# Mutating a minibinder against a DNA-binding protein

A phenylalanine on a β-strand marks this site on the target, a DNA-binding protein. The 66-residue starting binder paired its first strand with that strand and laid its second helix alongside. Structures and binding effects alike came from computed models of the complex, with nothing measured.

Target: MTQQQQPSPPIPAPEPQPESDYYWEKCKEEELWLRHCKACDSSYFYPRDICPECFSRDTDWIKCSGKGIIHTFAIVHRGPTPPFRDKAPYVPVIIELEEGPRMPSTLVGVDPDPANIKIGMAVEVVFEPLDDKITLPKFQLVS

Starting binder: EEEEEYQIDVVKRFLGDEEKALFEILFRILRESDDEDMRVEIYTSDGTKVVFVKNGNNISARLIRQ

Co-folded model of the target and the binder:
Amino acid sequence: MTQQQQPSPPIPAPEPQPESDYYWEKCKEEELWLRHCKACDSSYFYPRDICPECFSRDTDWIKCSGKGIIHTFAIVHRGPTPPFRDKAPYVPVIIELEEGPRMPSTLVGVDPDPANIKIGMAVEVVFEPLDDKITLPKFQLVS
Amino acid sequence: EEEEEYQIDVVKRFLGDEEKALFEILFRILRESDDEDMRVEIYTSDGTKVVFVKNGNNISARLIRQ
Repeated sequence: MTQQQQPSPPIPAPEPQPESDYYWEKCKEEELWLRHCKACDSSYFYPRDICPECFSRDTDWIKCSGKGIIHTFAIVHRGPTPPFRDKAPYVPVIIELEEGPRMPSTLVGVDPDPANIKIGMAVEVVFEPLDDKITLPKFQLVS
Repeated sequence: EEEEEYQIDVVKRFLGDEEKALFEILFRILRESDDEDMRVEIYTSDGTKVVFVKNGNNISARLIRQ
């Protein structure tokens, strides 16, 4: 066989539709969804048609509870040195979802002071409209 | 509390996999942001704090241990 080699079995083309549209549509409905690989039984974030662990296309959507814990957090201060430093700090996080995957997000609803925030704290998803088109999943502390 | 300055690549050696993921996101934000002055403090499970300071085109990293 020349050409070499016989070409690999034809890889099914990714579907021509955006692979994350369902995720974002559900965020507007205040629901958080993940992609799940049936070949290796893993859930993952961000939604892709192809499993990032085993590269199978045998993947589907699962609905998340929206609950998790803070796995890692940071506090970001922006702006010039005084007197030009006026932007409020914000808190990027990695959330470990109940379903297993970890996702990046932002912690809201708490003063961005390290005295108020600890790894392992329980969180739940809240949905914050960014504009008319996009609603972002963010997380807040559970009481 | 001890503060030590490190090169960016060396700082990654002190991070777990998930902290590396947050590190990479924040480092990209620092590098690509139009803001010339930024400070990022990453809090890890072992009590070490990683601090990035951006001043113009320069980004430095420090570890603060308890």

Each step mutated the parent sequence, meaning the best design so far. Residues numbered above 66 belong to the target, and lower numbers to the binder unless stated otherwise.

## Step 1: I25->L, M38->T, E41->L, I42->Y

Helix residue I25 grazed P104. On the strand, M38 touched R78, E41 paired with the I75 backbone, and I42 touched A74. In this variant, the predicted interaction was greatly weakened. No reliable pose emerged, leaving the cause unclear.

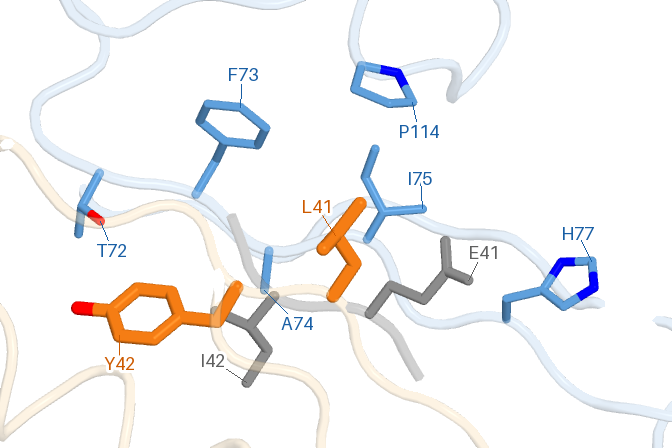
E41->L and I42->Y near target F73, A74 and I75, with old side chains gray, new ones orange and target residues blue. Here and below, any dashes link polar atoms that lie close in one sampled model; the description keeps to bonds found in a majority of the models.

## Step 2: L26->F, E41->L, I42->F, S45->E

Besides the strand contacts at I75 and A74, this involved helix residue L26, against P92, and loop residue S45, near I119. The target was predicted to find this a far looser partner. The binder could not be placed reliably; perhaps the phenylalanines crowded the interface.

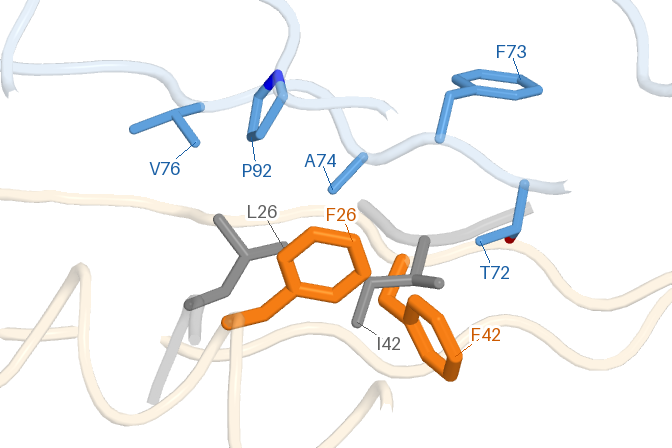
L26->F and I42->F near target A74 and P92.

## Step 3: E18->Q, R39->S, E41->L, Y43->E

Helix residue E18 formed a salt bridge with R102. Flanking E41, R39 lay against H77, and Y43 against F73, I75 and P114. Modelling indicated impaired binding. Backbone pairing survived and L41 reached P114, but the salt bridge and packing against H77 and I75 disappeared, suggesting that pairing needs side-chain support.

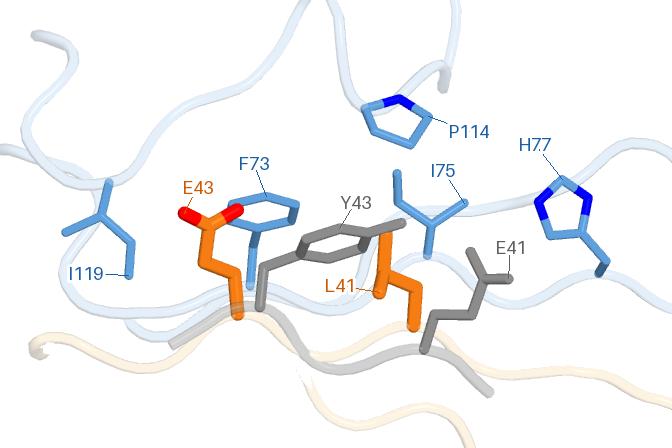
Y43->E and E41->L near target F73, I75 and P114.

## Step 4: G16->D, E18->D, E19->D, E41->D

Loop residue G16 had no lasting contact, while the glutamates met R102, T72 and I75, respectively. The binder's predicted hold was essentially unchanged, and the parent sequence stayed. D18 kept the salt bridge, D19 hydrogen-bonded to T72 and D41 remained paired, so shorter acids apparently sufficed.

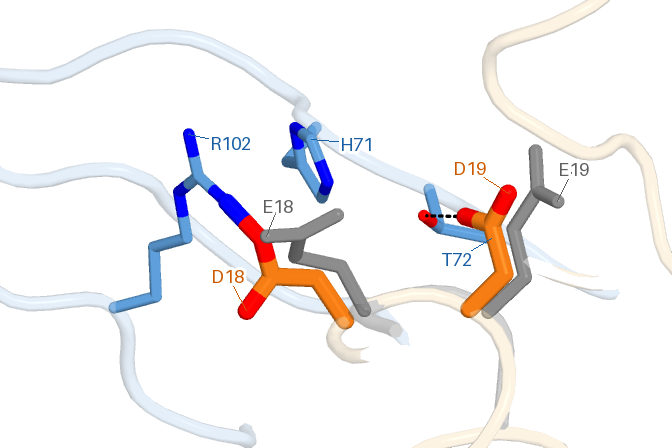
E18->D and E19->D near target H71, T72 and R102.

## Step 5: E18->H, E19->L, R39->S, Y43->L

The original residues contacted R102, T72, H77 and the F73 patch, respectively. Predicted affinity came out behind the parent sequence. L19 still touched T72, but H18 lost the salt bridge, S39 kept only backbone pairing, and L43 merely skimmed the patch, probably covering it less well than a ring.

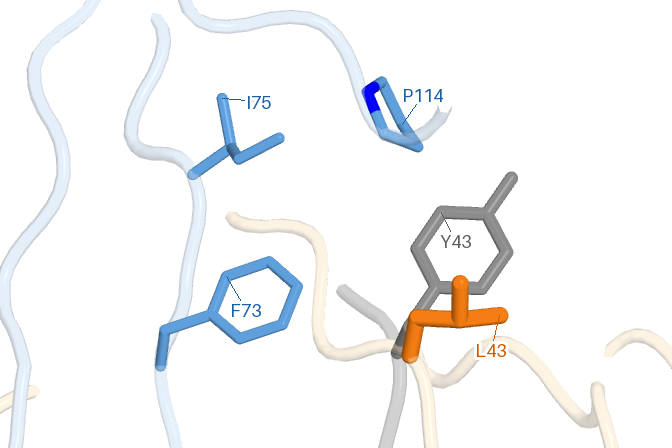
Y43->L near target F73, I75 and P114.

## Step 6: L22->A, L26->G, E41->R, I42->V

From the helix, L22 contacted T72, F73 and I94, and L26 met P92; E41 and I42 lay along I75 and A74. With these mutations, predicted binding fell sharply. No dependable pose remained. Smaller side chains probably removed hydrophobic packing, and glycine may have destabilized the helix.

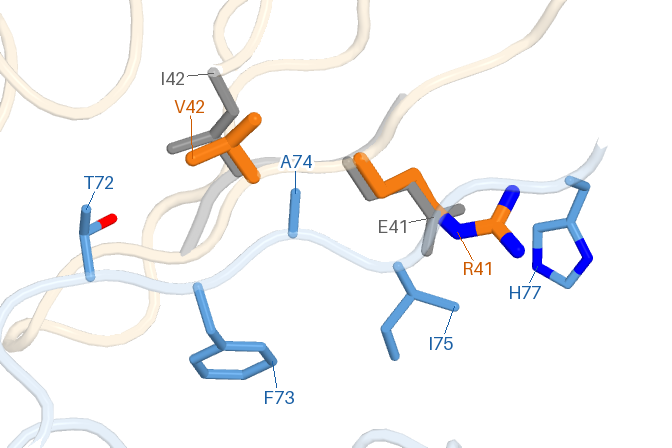
E41->R and I42->V near target A74 and I75.

## Step 7: L22->M, I29->M, T44->L, K49->T

L22 sat against T72, F73 and I94. Helix residue I29 brushed Y90, strand residue T44 brushed I119, and K49, on the second strand, had no lasting contact. The predicted interaction was strengthened, and this became the parent sequence.

M22 contacted T72, P92, V93 and I94, and M29 reached V76, while L44 and T49 added no contacts. Long, flexible methionines plausibly fitted this largely nonpolar surface better, though neither was tested alone.

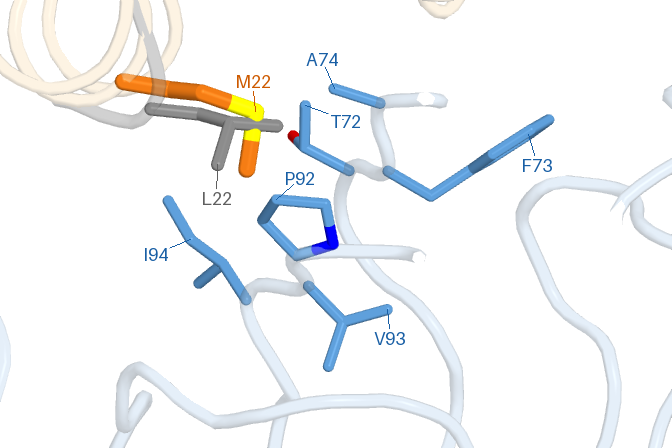
L22->M near target T72, P92, V93 and I94.

## Step 8: E18->H, M22->L, E41->Q, I42->Y

E18 bonded to H71 and R102, M22 reached from T72 to I94, and E41 and I42 met I75 and A74. The target was predicted to find this a looser partner. The bonds from position 18 and the T72 contact from 22 vanished, perhaps outweighing Q41's new hydrogen bond to H77 and Y42's contact with F73.

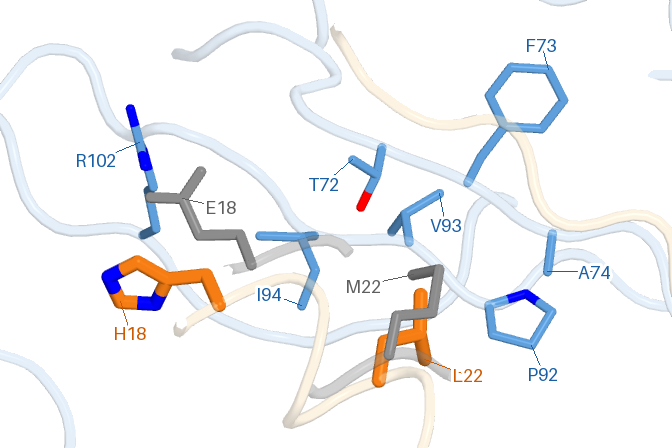
M22->L and E18->H near target T72, I94 and R102.

## Step 9: M29->F, D37->R, M38->F, R39->E

M29 touched V76, D37 paired with G79, and M38 and R39 lay against R78 and H77. Modelling showed severely impaired binding. F38 and E39 kept their contacts, but F29 left V76, R37 lost its pairing, and binder D35 lost its salt bridge to K87. A positive residue may be unwelcome so near R78.

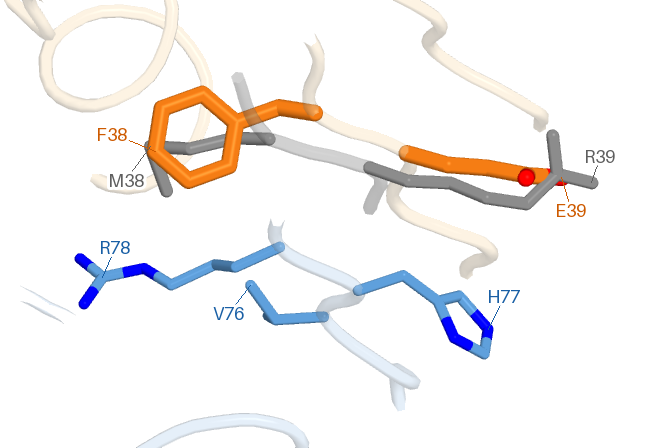
R39->E and M38->F near target V76, H77 and R78.

## Step 10: R28->Y, D37->E, E41->K, Y43->L

Helix residue R28 had no lasting contact, whereas D37, E41 and Y43 paired with G79, I75 and F73. The binder's predicted hold was much weaker. No trustworthy pose explained why, although losing the Y43 ring would fit steps 3 and 5.

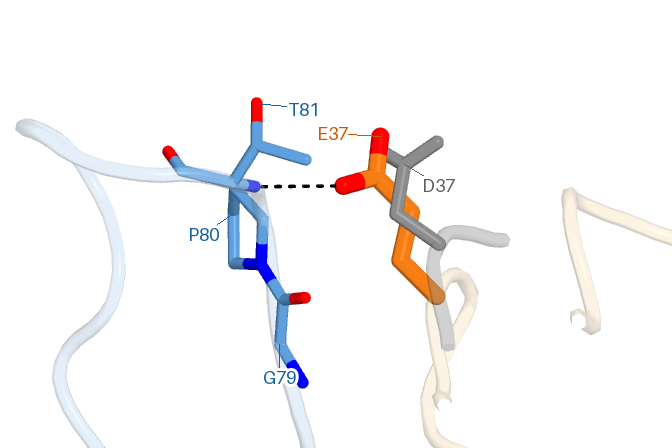
D37->E near target G79, P80 and T81.

## Step 11: M22->Y, R39->T, E41->L, Y43->M

M22 occupied the I94 patch, while the strand residues paired with H77, I75 and F73. Predicted affinity came out far behind. Y22 hydrogen-bonded to the A74 and P92 backbones, but M43 lacked tyrosine's packing against I75 and P114, possibly the greater effect.

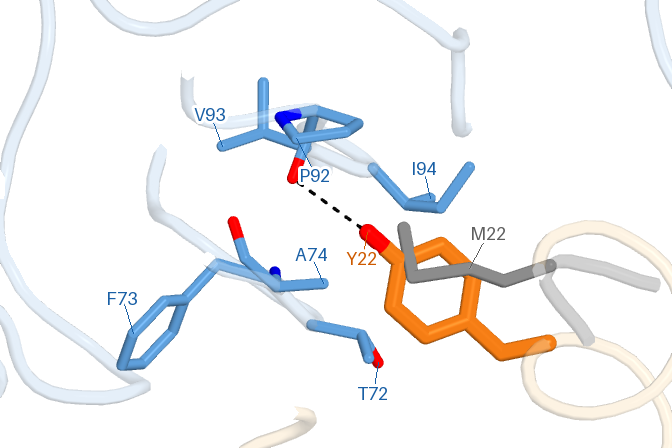
M22->Y near target A74, P92 and I94.

## Step 12: I25->V, L26->K, R39->M, L44->I

I25 touched target P10, L26 met P92, R39 met H77, and L44 grazed I119. With these in place, computed binding fell steeply. Apart from losing target P10, contacts changed little. K26 still lay against P92, where partly burying a charge may have been costly.

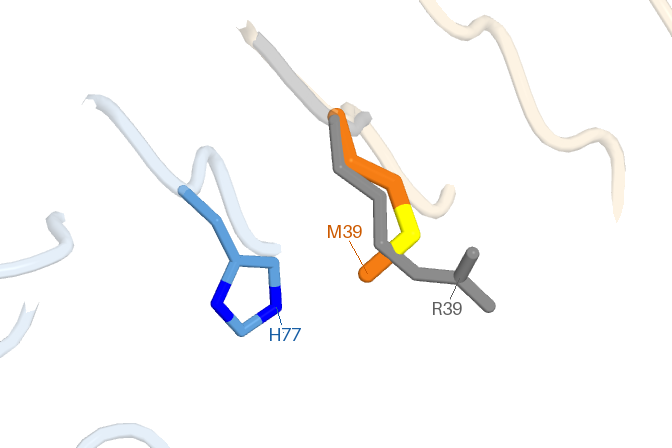
R39->M beside target H77.

## Step 13: R28->Y, M29->V, R39->A, I42->T

R28 lacked a target partner; M29, R39 and I42 rested on V76, H77 and A74. The modelled interaction was greatly weakened. V29 and A39 lost their packing, presumably being too short, and T42 brought a polar group near nonpolar A74.

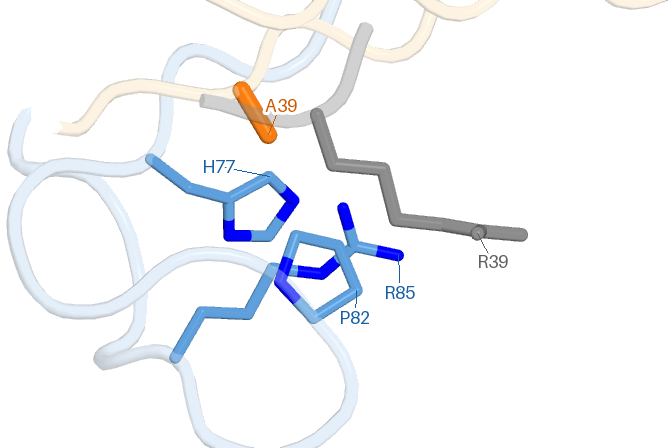
R39->A near target H77, P82 and R85.

## Step 14: R28->E, M38->K, R39->H, I42->V

R28 again lacked a partner, while M38, R39 and I42 touched R78, H77 and A74. The target was expected to find this a much looser partner. K38 put a positive charge beside R78, and repulsion may explain why D37 lost its G79 pairing and D35 its K87 salt bridge.

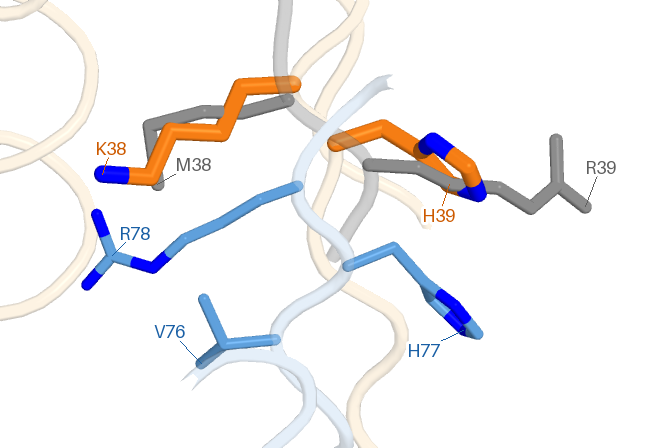
M38->K and R39->H near target H77 and R78.

## Step 15: E18->A, M22->Y, I25->V, E41->F

E18 engaged H71 and R102, M22 the I94 patch, I25 target P10, and E41 the I75 backbone. The models gave heavily impaired binding. A18 lost the hydrogen bond and salt bridge, and F41 replaced R39 in packing against H77. Y22's hydrogen bonds to the target backbone apparently could not compensate.

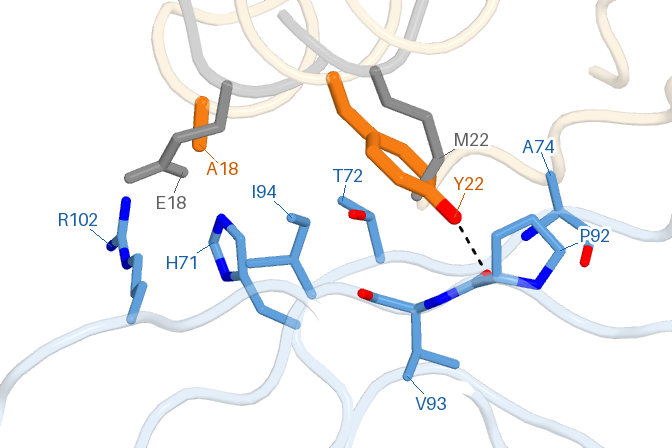
M22->Y and E18->A near target H71, P92 and R102.

## Step 16: K20->R, I25->M, D34->E, D37->E

Helix residue K20 and loop residue D34 had no lasting contacts; I25 touched target P10, and D37 paired with G79. The binder's predicted hold was stronger, making this the parent sequence.

E37 kept the pairing, touched P80 and hydrogen-bonded to the T81 backbone, while D35 gained a salt bridge to R78. The other new residues made no lasting contact, so glutamate's extra reach is the likeliest explanation. It was never isolated, however, and had not rescued step 10.

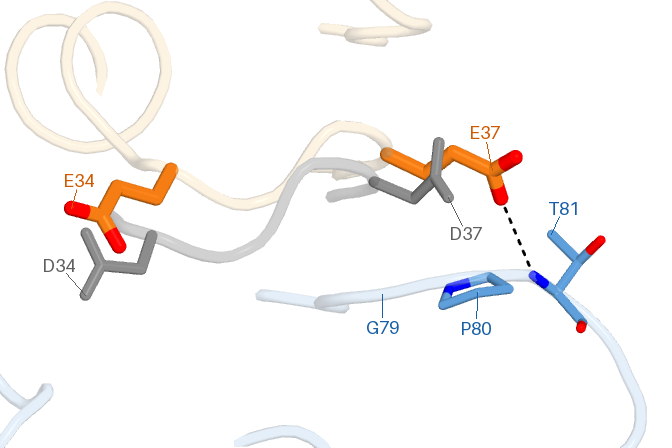
D37->E and D34->E with target G79, P80 and T81.

## Step 17: E19->Q, R39->K, V40->L, L44->V

E19 contacted H71 and T72, R39 met H77, strand residue V40 met V76, and L44 grazed T72 and I119. Predicted affinity came out behind the parent sequence. Those contacts persisted, but E37 lost P80 and T81, hinting at a shifted strand.

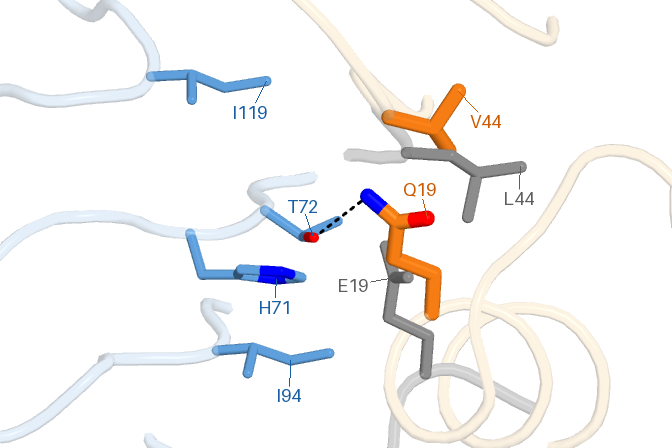
E19->Q and L44->V near target H71, T72 and I119.

## Step 18: E19->L, D35->W, R39->Q, L44->Q

E19 hydrogen-bonded to T72, loop residue D35 bridged to R78, R39 met H77, and L44 grazed T72 and I119. With these mutations, predicted binding fell sharply. Both glutamines preserved their contacts, but L19 and W35 offered only packing, so the lost polar bonds probably mattered.

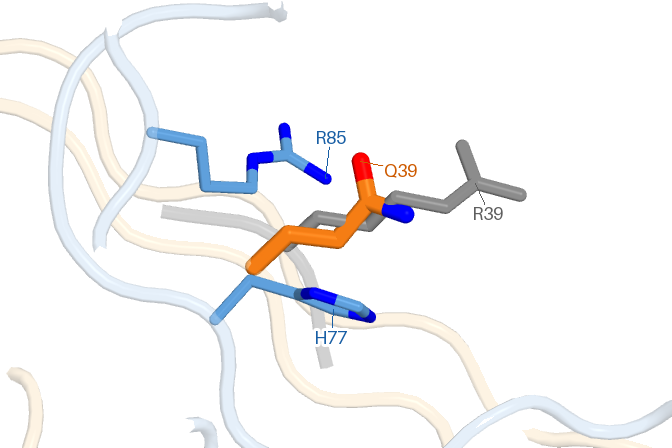
R39->Q near target H77 and R85.

## What this target wants from a binder

The best design came from step 16 and was predicted to bind far better than the start. It carried K20->R, L22->M, I25->M, I29->M, D34->E, D37->E, T44->L and K49->T.

Final binder: EEEEEYQIDVVKRFLGDEERAMFEMLFRMLRESEDEEMRVEIYLSDGTTVVFVKNGNNISARLIRQ

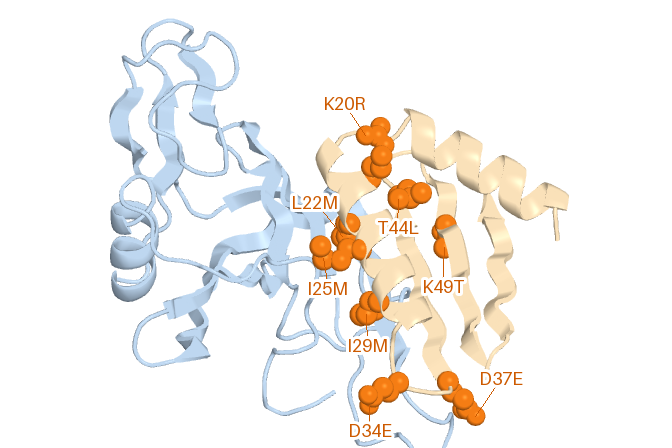
The final complex, with the target pale blue, the binder pale orange and changed side chains as orange spheres.

The predictions favored a strand paired through positions 37, 39, 41 and 43 with target G79, H77, I75 and F73. Its preferred side chains were an aromatic Y43 over F73, I75 and P114, a long R39 against H77, and nonpolar M38, V40 and I42 against R78, V76 and A74. On the helix, they favored flexible hydrophobic residues, with M22 at the I94 patch and M29 at V76.

Acids suited both ends: positions 18 and 19 near R102 and T72, D35 near R78, and E37 reaching T81. E18 retained only packing in the final model, so its salt bridge may not be essential.

Because mutations came in groups, individual warnings remain inferences. The predictions argued against positive charge at 37 or 38, replacing L26, R39, I42 or Y43, and trading the methionines at 22 and 29 for shorter or aromatic side chains.